The starting design is a 63-residue minibinder that lays its third and fourth helices, and the loop between them, across a helical surface of a GatB/YqeY domain-containing protein from Actinomycetes.

Target sequence: MTSQLVRLAERFTQHSIPQYDQRMSKIKNNLQADIIESMKNGDKVRTGTLRMLLAAVIVEETSGSKHDINEEQFLKLVAREAKKRHESAQIYTDAGRQELADNELAEAKVLEEFLPAQLDDAELRDVINQAIAAVEADTGAAPTMKQMGAVMKQAQQLVAGRADGKRVSTAVRELLQ

Starting binder sequence: MRPMTNVEAVEAWQSGEISDAEFEAYIDRQPPPFAERARALRAYVREKGEPFTPEEIARHFGR

All structures and effects on binding described here are computed, and none is measured. On binder helix 3, E36 forms a salt bridge with target K84, while R37, A40, Y44 and E47 run along a hydrophobic strip made of target M52, L54, A55 and I58. Target R51 is held by binder Y44, F52 and E56 and by the loop backbone. On helix 4, binder H60 meets target G48 and M52. Each mutant is built on, and compared with, the best design so far, called the baseline.

## P33N

The change P33N replaces a proline in binder helix 3 that has no lasting contact with the target. The predicted affinity conferred by P33N exceeds that of the baseline, and the change is carried forward. The asparagine finds no steady partner in this model either, although binder R63 gains a salt bridge with target E104. Local contacts do not explain the gain, which may be indirect.

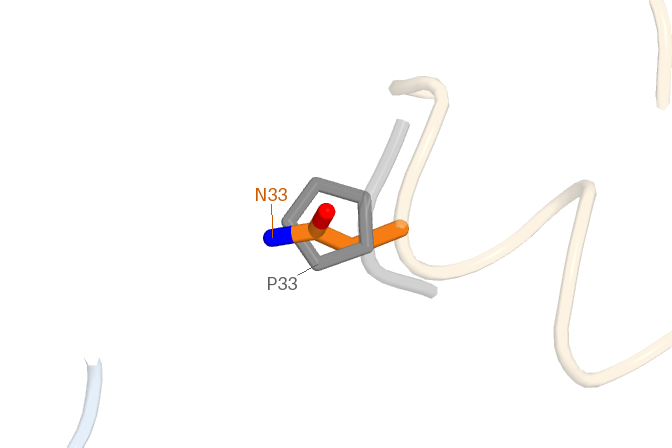
P33N, with no target residue near enough to draw; close-ups show the old side chain in gray, the new one in orange and target residues in blue. Only one of the repeated predictions is pictured each time, with dashes for its possible hydrogen bonds; some don't hold up in repeat predictions, and the text doesn't count them.

## K48I

Binder K48, on helix 3, hydrogen-bonds to target Q32. K48I leaves the design a stronger predicted binder and joins the baseline. The isoleucine gives up the polar contact and rests against target I58, probably extending the binder's cover of the hydrophobic strip.

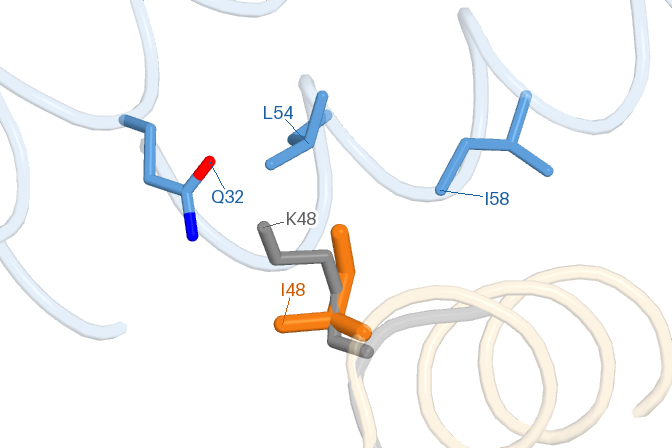
K48I beside target Q32, L54 and I58.

## E47L

Next along the same helix, binder E47 pairs with target K28 and leans on I58. If E47L is introduced, binding is expected to weaken, so the glutamate stays. Leucine still touches target I58 but cannot form the salt bridge, and binder I48 loses its hold on I58. A purely nonpolar side chain seems to add nothing here to offset those losses.

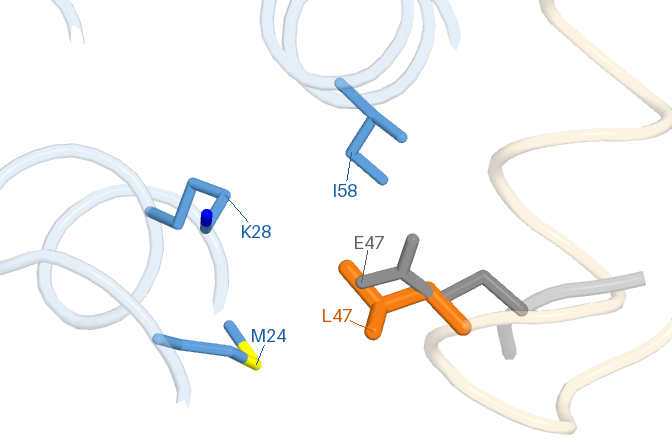
E47L with target M24, K28 and I58.

## Y44H

Binder Y44 hydrogen-bonds to target R51 and lies against R51, L54, A55 and I58. With Y44H, predicted binding suffers, and the baseline stands. Histidine bonds to both the side chain and backbone of target R51 and retains L54 and A55, but no longer reaches I58, which binder A43 now touches. The smaller, more polar ring probably fills this site less well, despite the added hydrogen bonding.

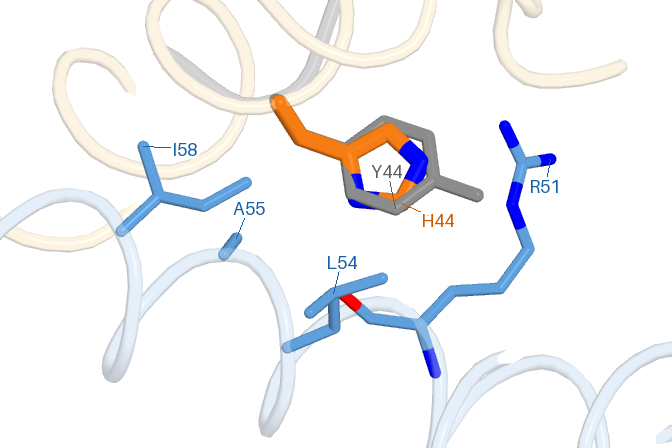
Y44H among target R51, L54, A55 and I58.

## A40Y

A40Y enlarges a helix 3 alanine that touches only target A55. The mutant's computed affinity surpasses that of the baseline, and the tyrosine is kept. Its ring spreads over target M52, A55, A56 and V59, and it hydrogen-bonds to E81, although binder Y44 loses target I58. The target's small alanines likely leave room for a ring whose polar tip suits the neighbouring acid.

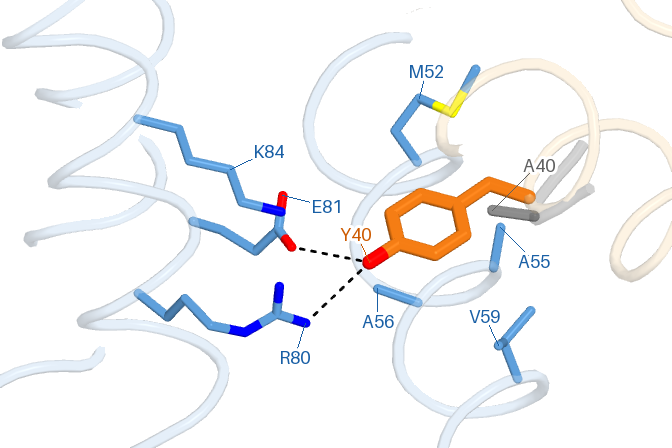
A40Y with target M52, A55, A56, V59 and E81.

## Y44W

Binder Y44 now sits on target R51, L54 and A55, still hydrogen-bonded to R51. Y44W leaves the design a far weaker binder in the prediction and is dropped. Tryptophan contacts target I35, R51 and L54 without that bond. Binder E47, I48 and E50 also lose their links to target K28, L54 and R51, respectively, suggesting that the bulkier ring unseats its neighbours.

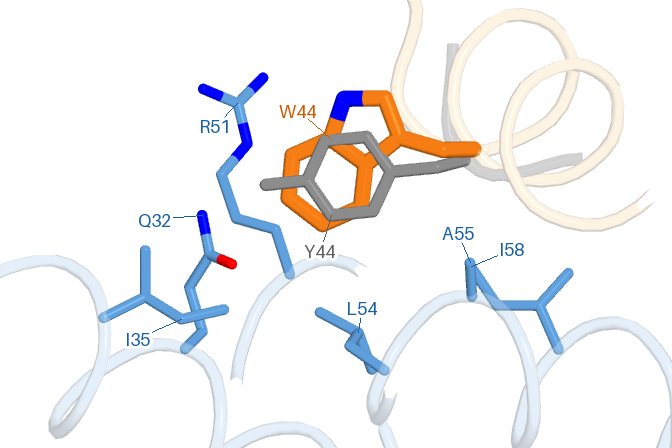
Y44W with target Q32, I35, R51, L54, A55 and I58.

## R59E

On helix 4, binder R59 lies alongside target K44. If R59E reverses its charge, binding is predicted to weaken, and the baseline is unchanged. Although glutamate might be expected to attract the lysine, it makes no lasting target contact, and binder E55 also parts from target K44. Surface contact appears to matter more here than opposite charge.

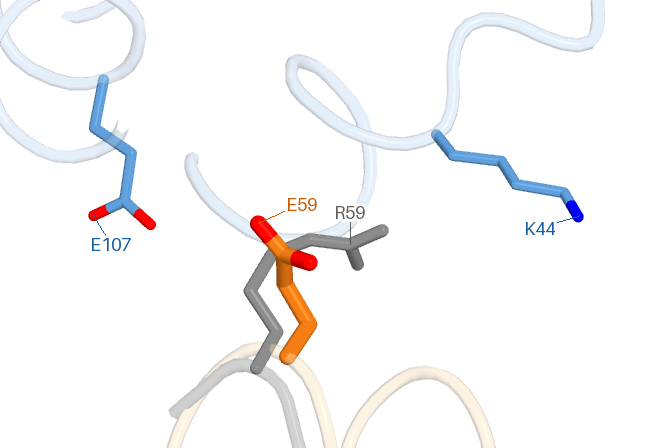
R59E near target K44 and E107.

## E36S/F52Q

This mutant changes binder E36, which pairs with target K84 close to the like-charged E81, and binder loop residue F52, which rests on target R51. With E36S/F52Q, predicted binding suffers greatly, and neither change is kept. The binder can no longer be placed reliably, so no new contacts can be described. Losing the salt bridge, the aromatic ring or both may be responsible.

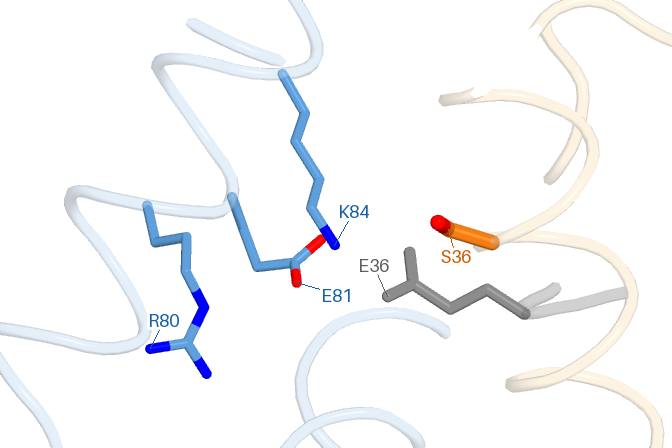
E36S with target R80, E81 and K84.

## A43V/R59F

Binder A43, on helix 3, only grazes target I58 and V59, while binder R59 contacts target K44. The modelled affinity conferred by A43V/R59F exceeds that of the baseline, and both changes are carried forward. Valine settles against target A55, I58 and V59, and phenylalanine against K44, V45 and N103. Binder N33 gains a hydrogen bond to target E104, and binder E56 reaches target K44 and T47. In exchange, binder Y44, E47 and I48 lose target A55, K28 and I58, respectively. Both changes plausibly bury more nonpolar surface, but their contributions cannot be separated.

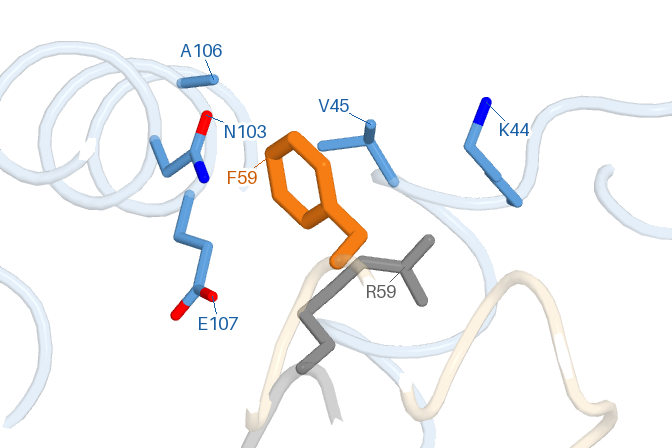
R59F with target K44, V45, N103, A106 and E107.

## E55Q

Binder E55, on helix 4, rests against target K44. E55Q leaves the design a weaker predicted binder and is set aside. Glutamine keeps that contact, and binder R63 gains one with target L100. The contacts offer no clear cause, though the acid may contribute a general attraction to the lysine.

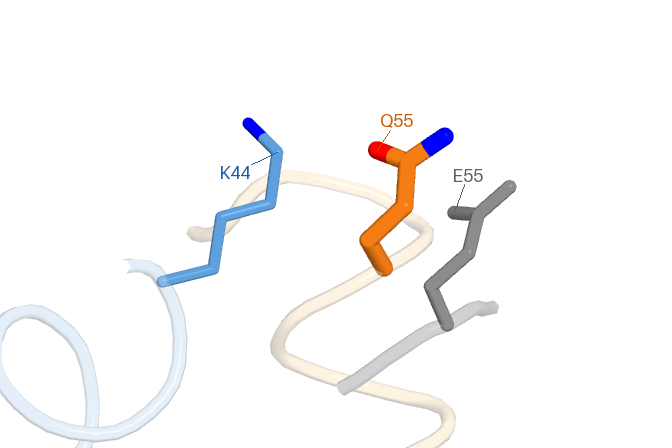
E55Q beside target K44.

## Y40D

Binder Y40 covers target M52, A55, A56 and V59 and bonds to E81. If Y40D is introduced, binding is expected to weaken sharply, so the tyrosine remains. Aspartate only skims the patch and loses the hydrogen bond. Other contacts shift both ways, with target A55 passing from binder V43 to Y44. A short, charged side chain probably leaves the hydrophobic surface uncovered and may repel target E81.

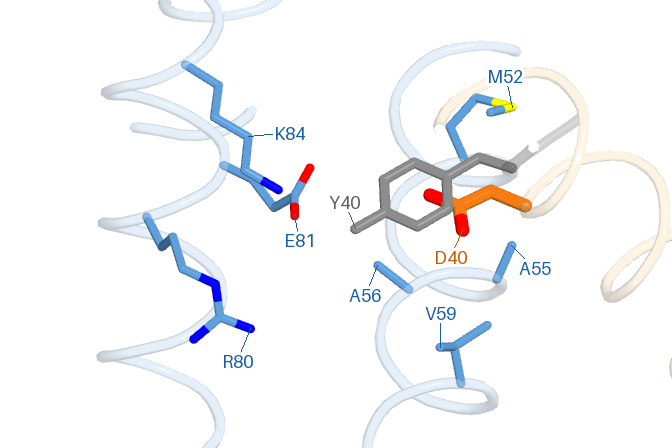
Y40D with target M52, A55, A56, V59 and E81.

## E47M

In the present baseline, binder E47 touches target I58 without bridging to K28. With E47M, computed binding suffers, and the change is discarded. Methionine contacts target F12 as well as I58, binder R63 gains target N103, and binder H60 loses its bond to the backbone of target K44. As with leucine, hydrophobicity brings no benefit, perhaps because it shifts the binder's seating; the salt bridge cannot explain both results.

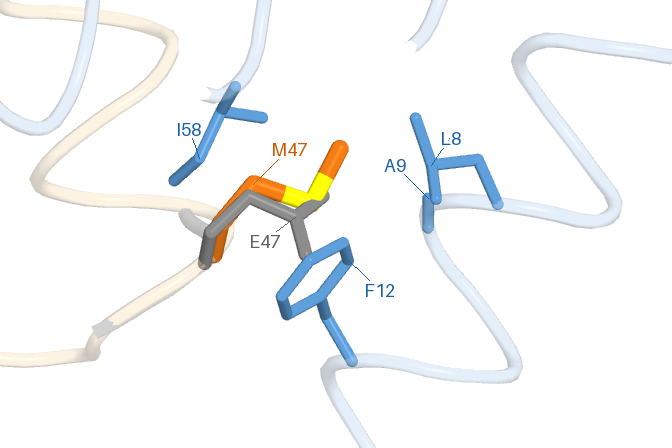
E47M, with the old binder laid onto the new pose, near target L8, A9, F12 and I58.

## E55Y/R63Y

Binder E55 contacts target K44, and the binder's terminal R63 brushes target Y92, R97 and L100. The predicted affinity conferred by E55Y/R63Y trails that of the baseline, and neither change is retained. Binder Y55 lies on target K44 and V45, and binder Y63 on target Y92 and L100. Helix 4 gains further contacts, but binder N33 loses target E104 and binder Y40 loses target M52. These losses on helix 3, or the missing charge at position 55, may outweigh the gains, though neither change can be singled out.

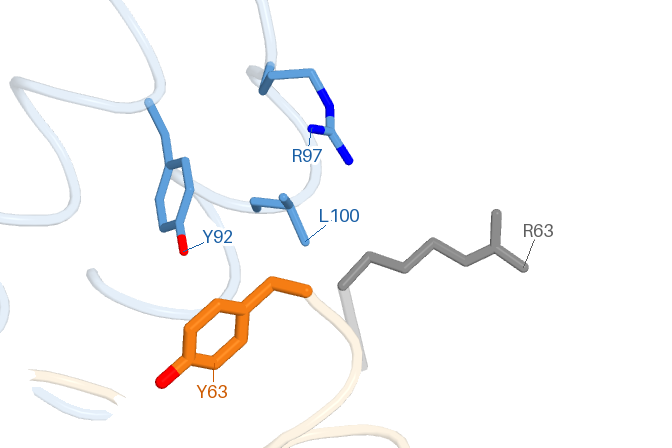
R63Y with target Y92, R97 and L100.

## F59W

Binder F59 sits among target K44, V45 and N103. F59W leaves the design a weaker binder as modelled, so phenylalanine stays. Tryptophan keeps target V45 and N103 and hydrogen-bonds to E107, but leaves K44. Binder N33, R37 and V43 lose contacts while Y44, I48 and E50 gain them, which suggests that the larger ring tilts the binder into a less favorable position.

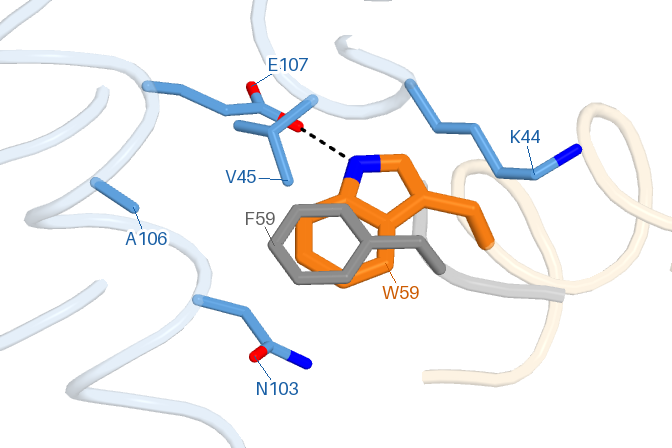
F59W with target K44, V45, N103, A106 and E107.

## R29E/E55Q

Binder R29, on helix 2, has no persistent target partner, whereas binder E55 touches target K44. If R29E/E55Q is introduced, binding is predicted to weaken, and the baseline holds. Binder E29 is likewise unpartnered and Q55 keeps target K44, but binder N33 loses target E104 and binder E56 loses target K44 and T47. E55Q is unfavorable alone and could account for the result, leaving the effect of R29E uncertain.

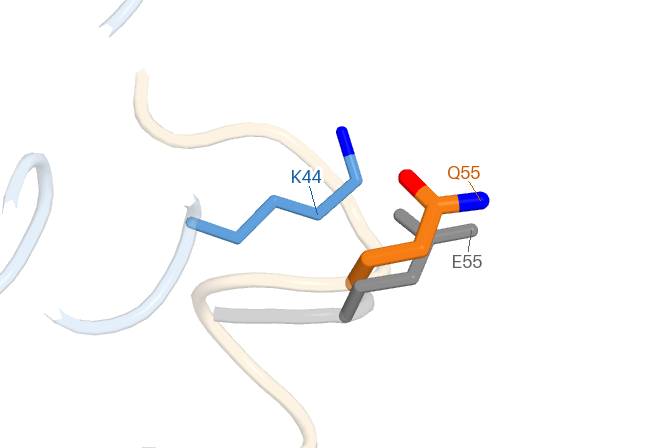
The E55Q change of this pair, beside target K44.

## N33K

Binder N33 hydrogen-bonds to target E104. With N33K, predicted binding suffers severely, and asparagine is retained. Lysine forms a salt bridge with target E104 and a hydrogen bond to Y92, which do not explain the decline. Elsewhere, binder R37, V43 and E56 lose target M52, A55 and K44, respectively, while binder Y44, I48 and E50 gain contacts. The longer, charged side chain may secure its partners at the expense of the wider fit.

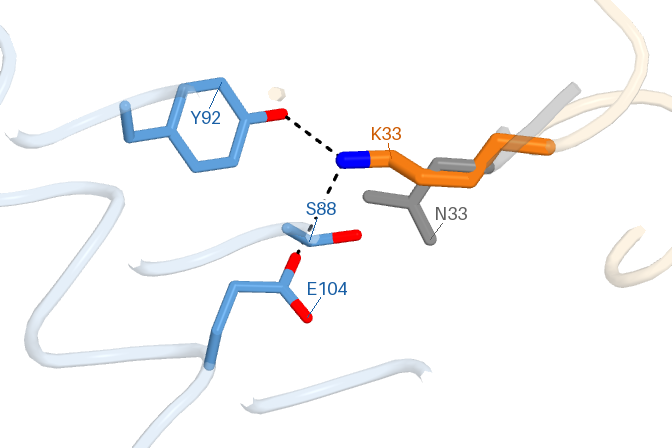
N33K with target S88, Y92 and E104.

## The final design and what the target favors

The best design is P33N/A40Y/A43V/K48I/R59F. It is predicted to bind far better than the starting design, and its interface is modelled with confidence.

Final binder sequence: MRPMTNVEAVEAWQSGEISDAEFEAYIDRQPPNFAERARYLRVYVREIGEPFTPEEIAFHFGR

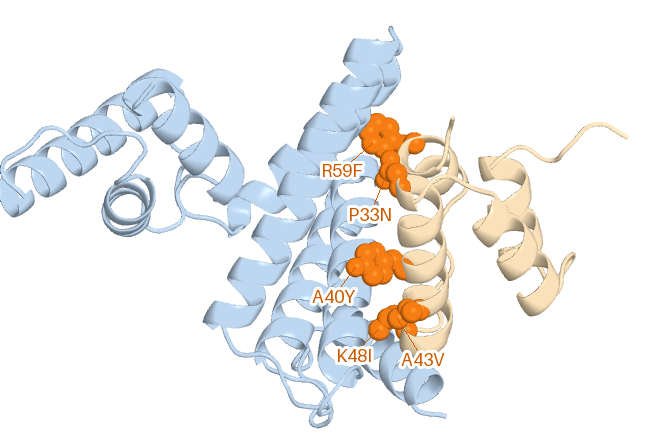
The final complex, with the target in pale blue, the binder in pale orange and side chains that differ from the start as orange spheres.

The predictions favor a binder helix that covers the target's hydrophobic strip from M52 to V59. This calls for tyrosine at binder position 40, where it also reaches target E81, and isoleucine at 48. Valine at 43 and phenylalanine at 59, the latter facing target K44, V45 and N103, are favored as a pair. Target R51 is enclosed by binder Y44, F52, E56 and the loop, with tyrosine preferred at 44 over both a smaller and a larger ring.

Around this core, the predictions favor polar binder residues: asparagine at 33 and glutamate at 47 and 55. Binder E36 pairs with target K84, binder R37 with target E104 and E107, and binder H60 bonds to target E107 and the backbone of K44 and V45, although none of these is tested alone. The changes most to avoid are aspartate at 40, tryptophan at 44, lysine at 33 and E36S/F52Q together, followed by hydrophobic residues at 47 and glutamate or tryptophan at 59. Added bulk appears to help where it fills open nonpolar surface, whereas a new hydrogen bond or salt bridge is by itself no assurance of better predicted binding.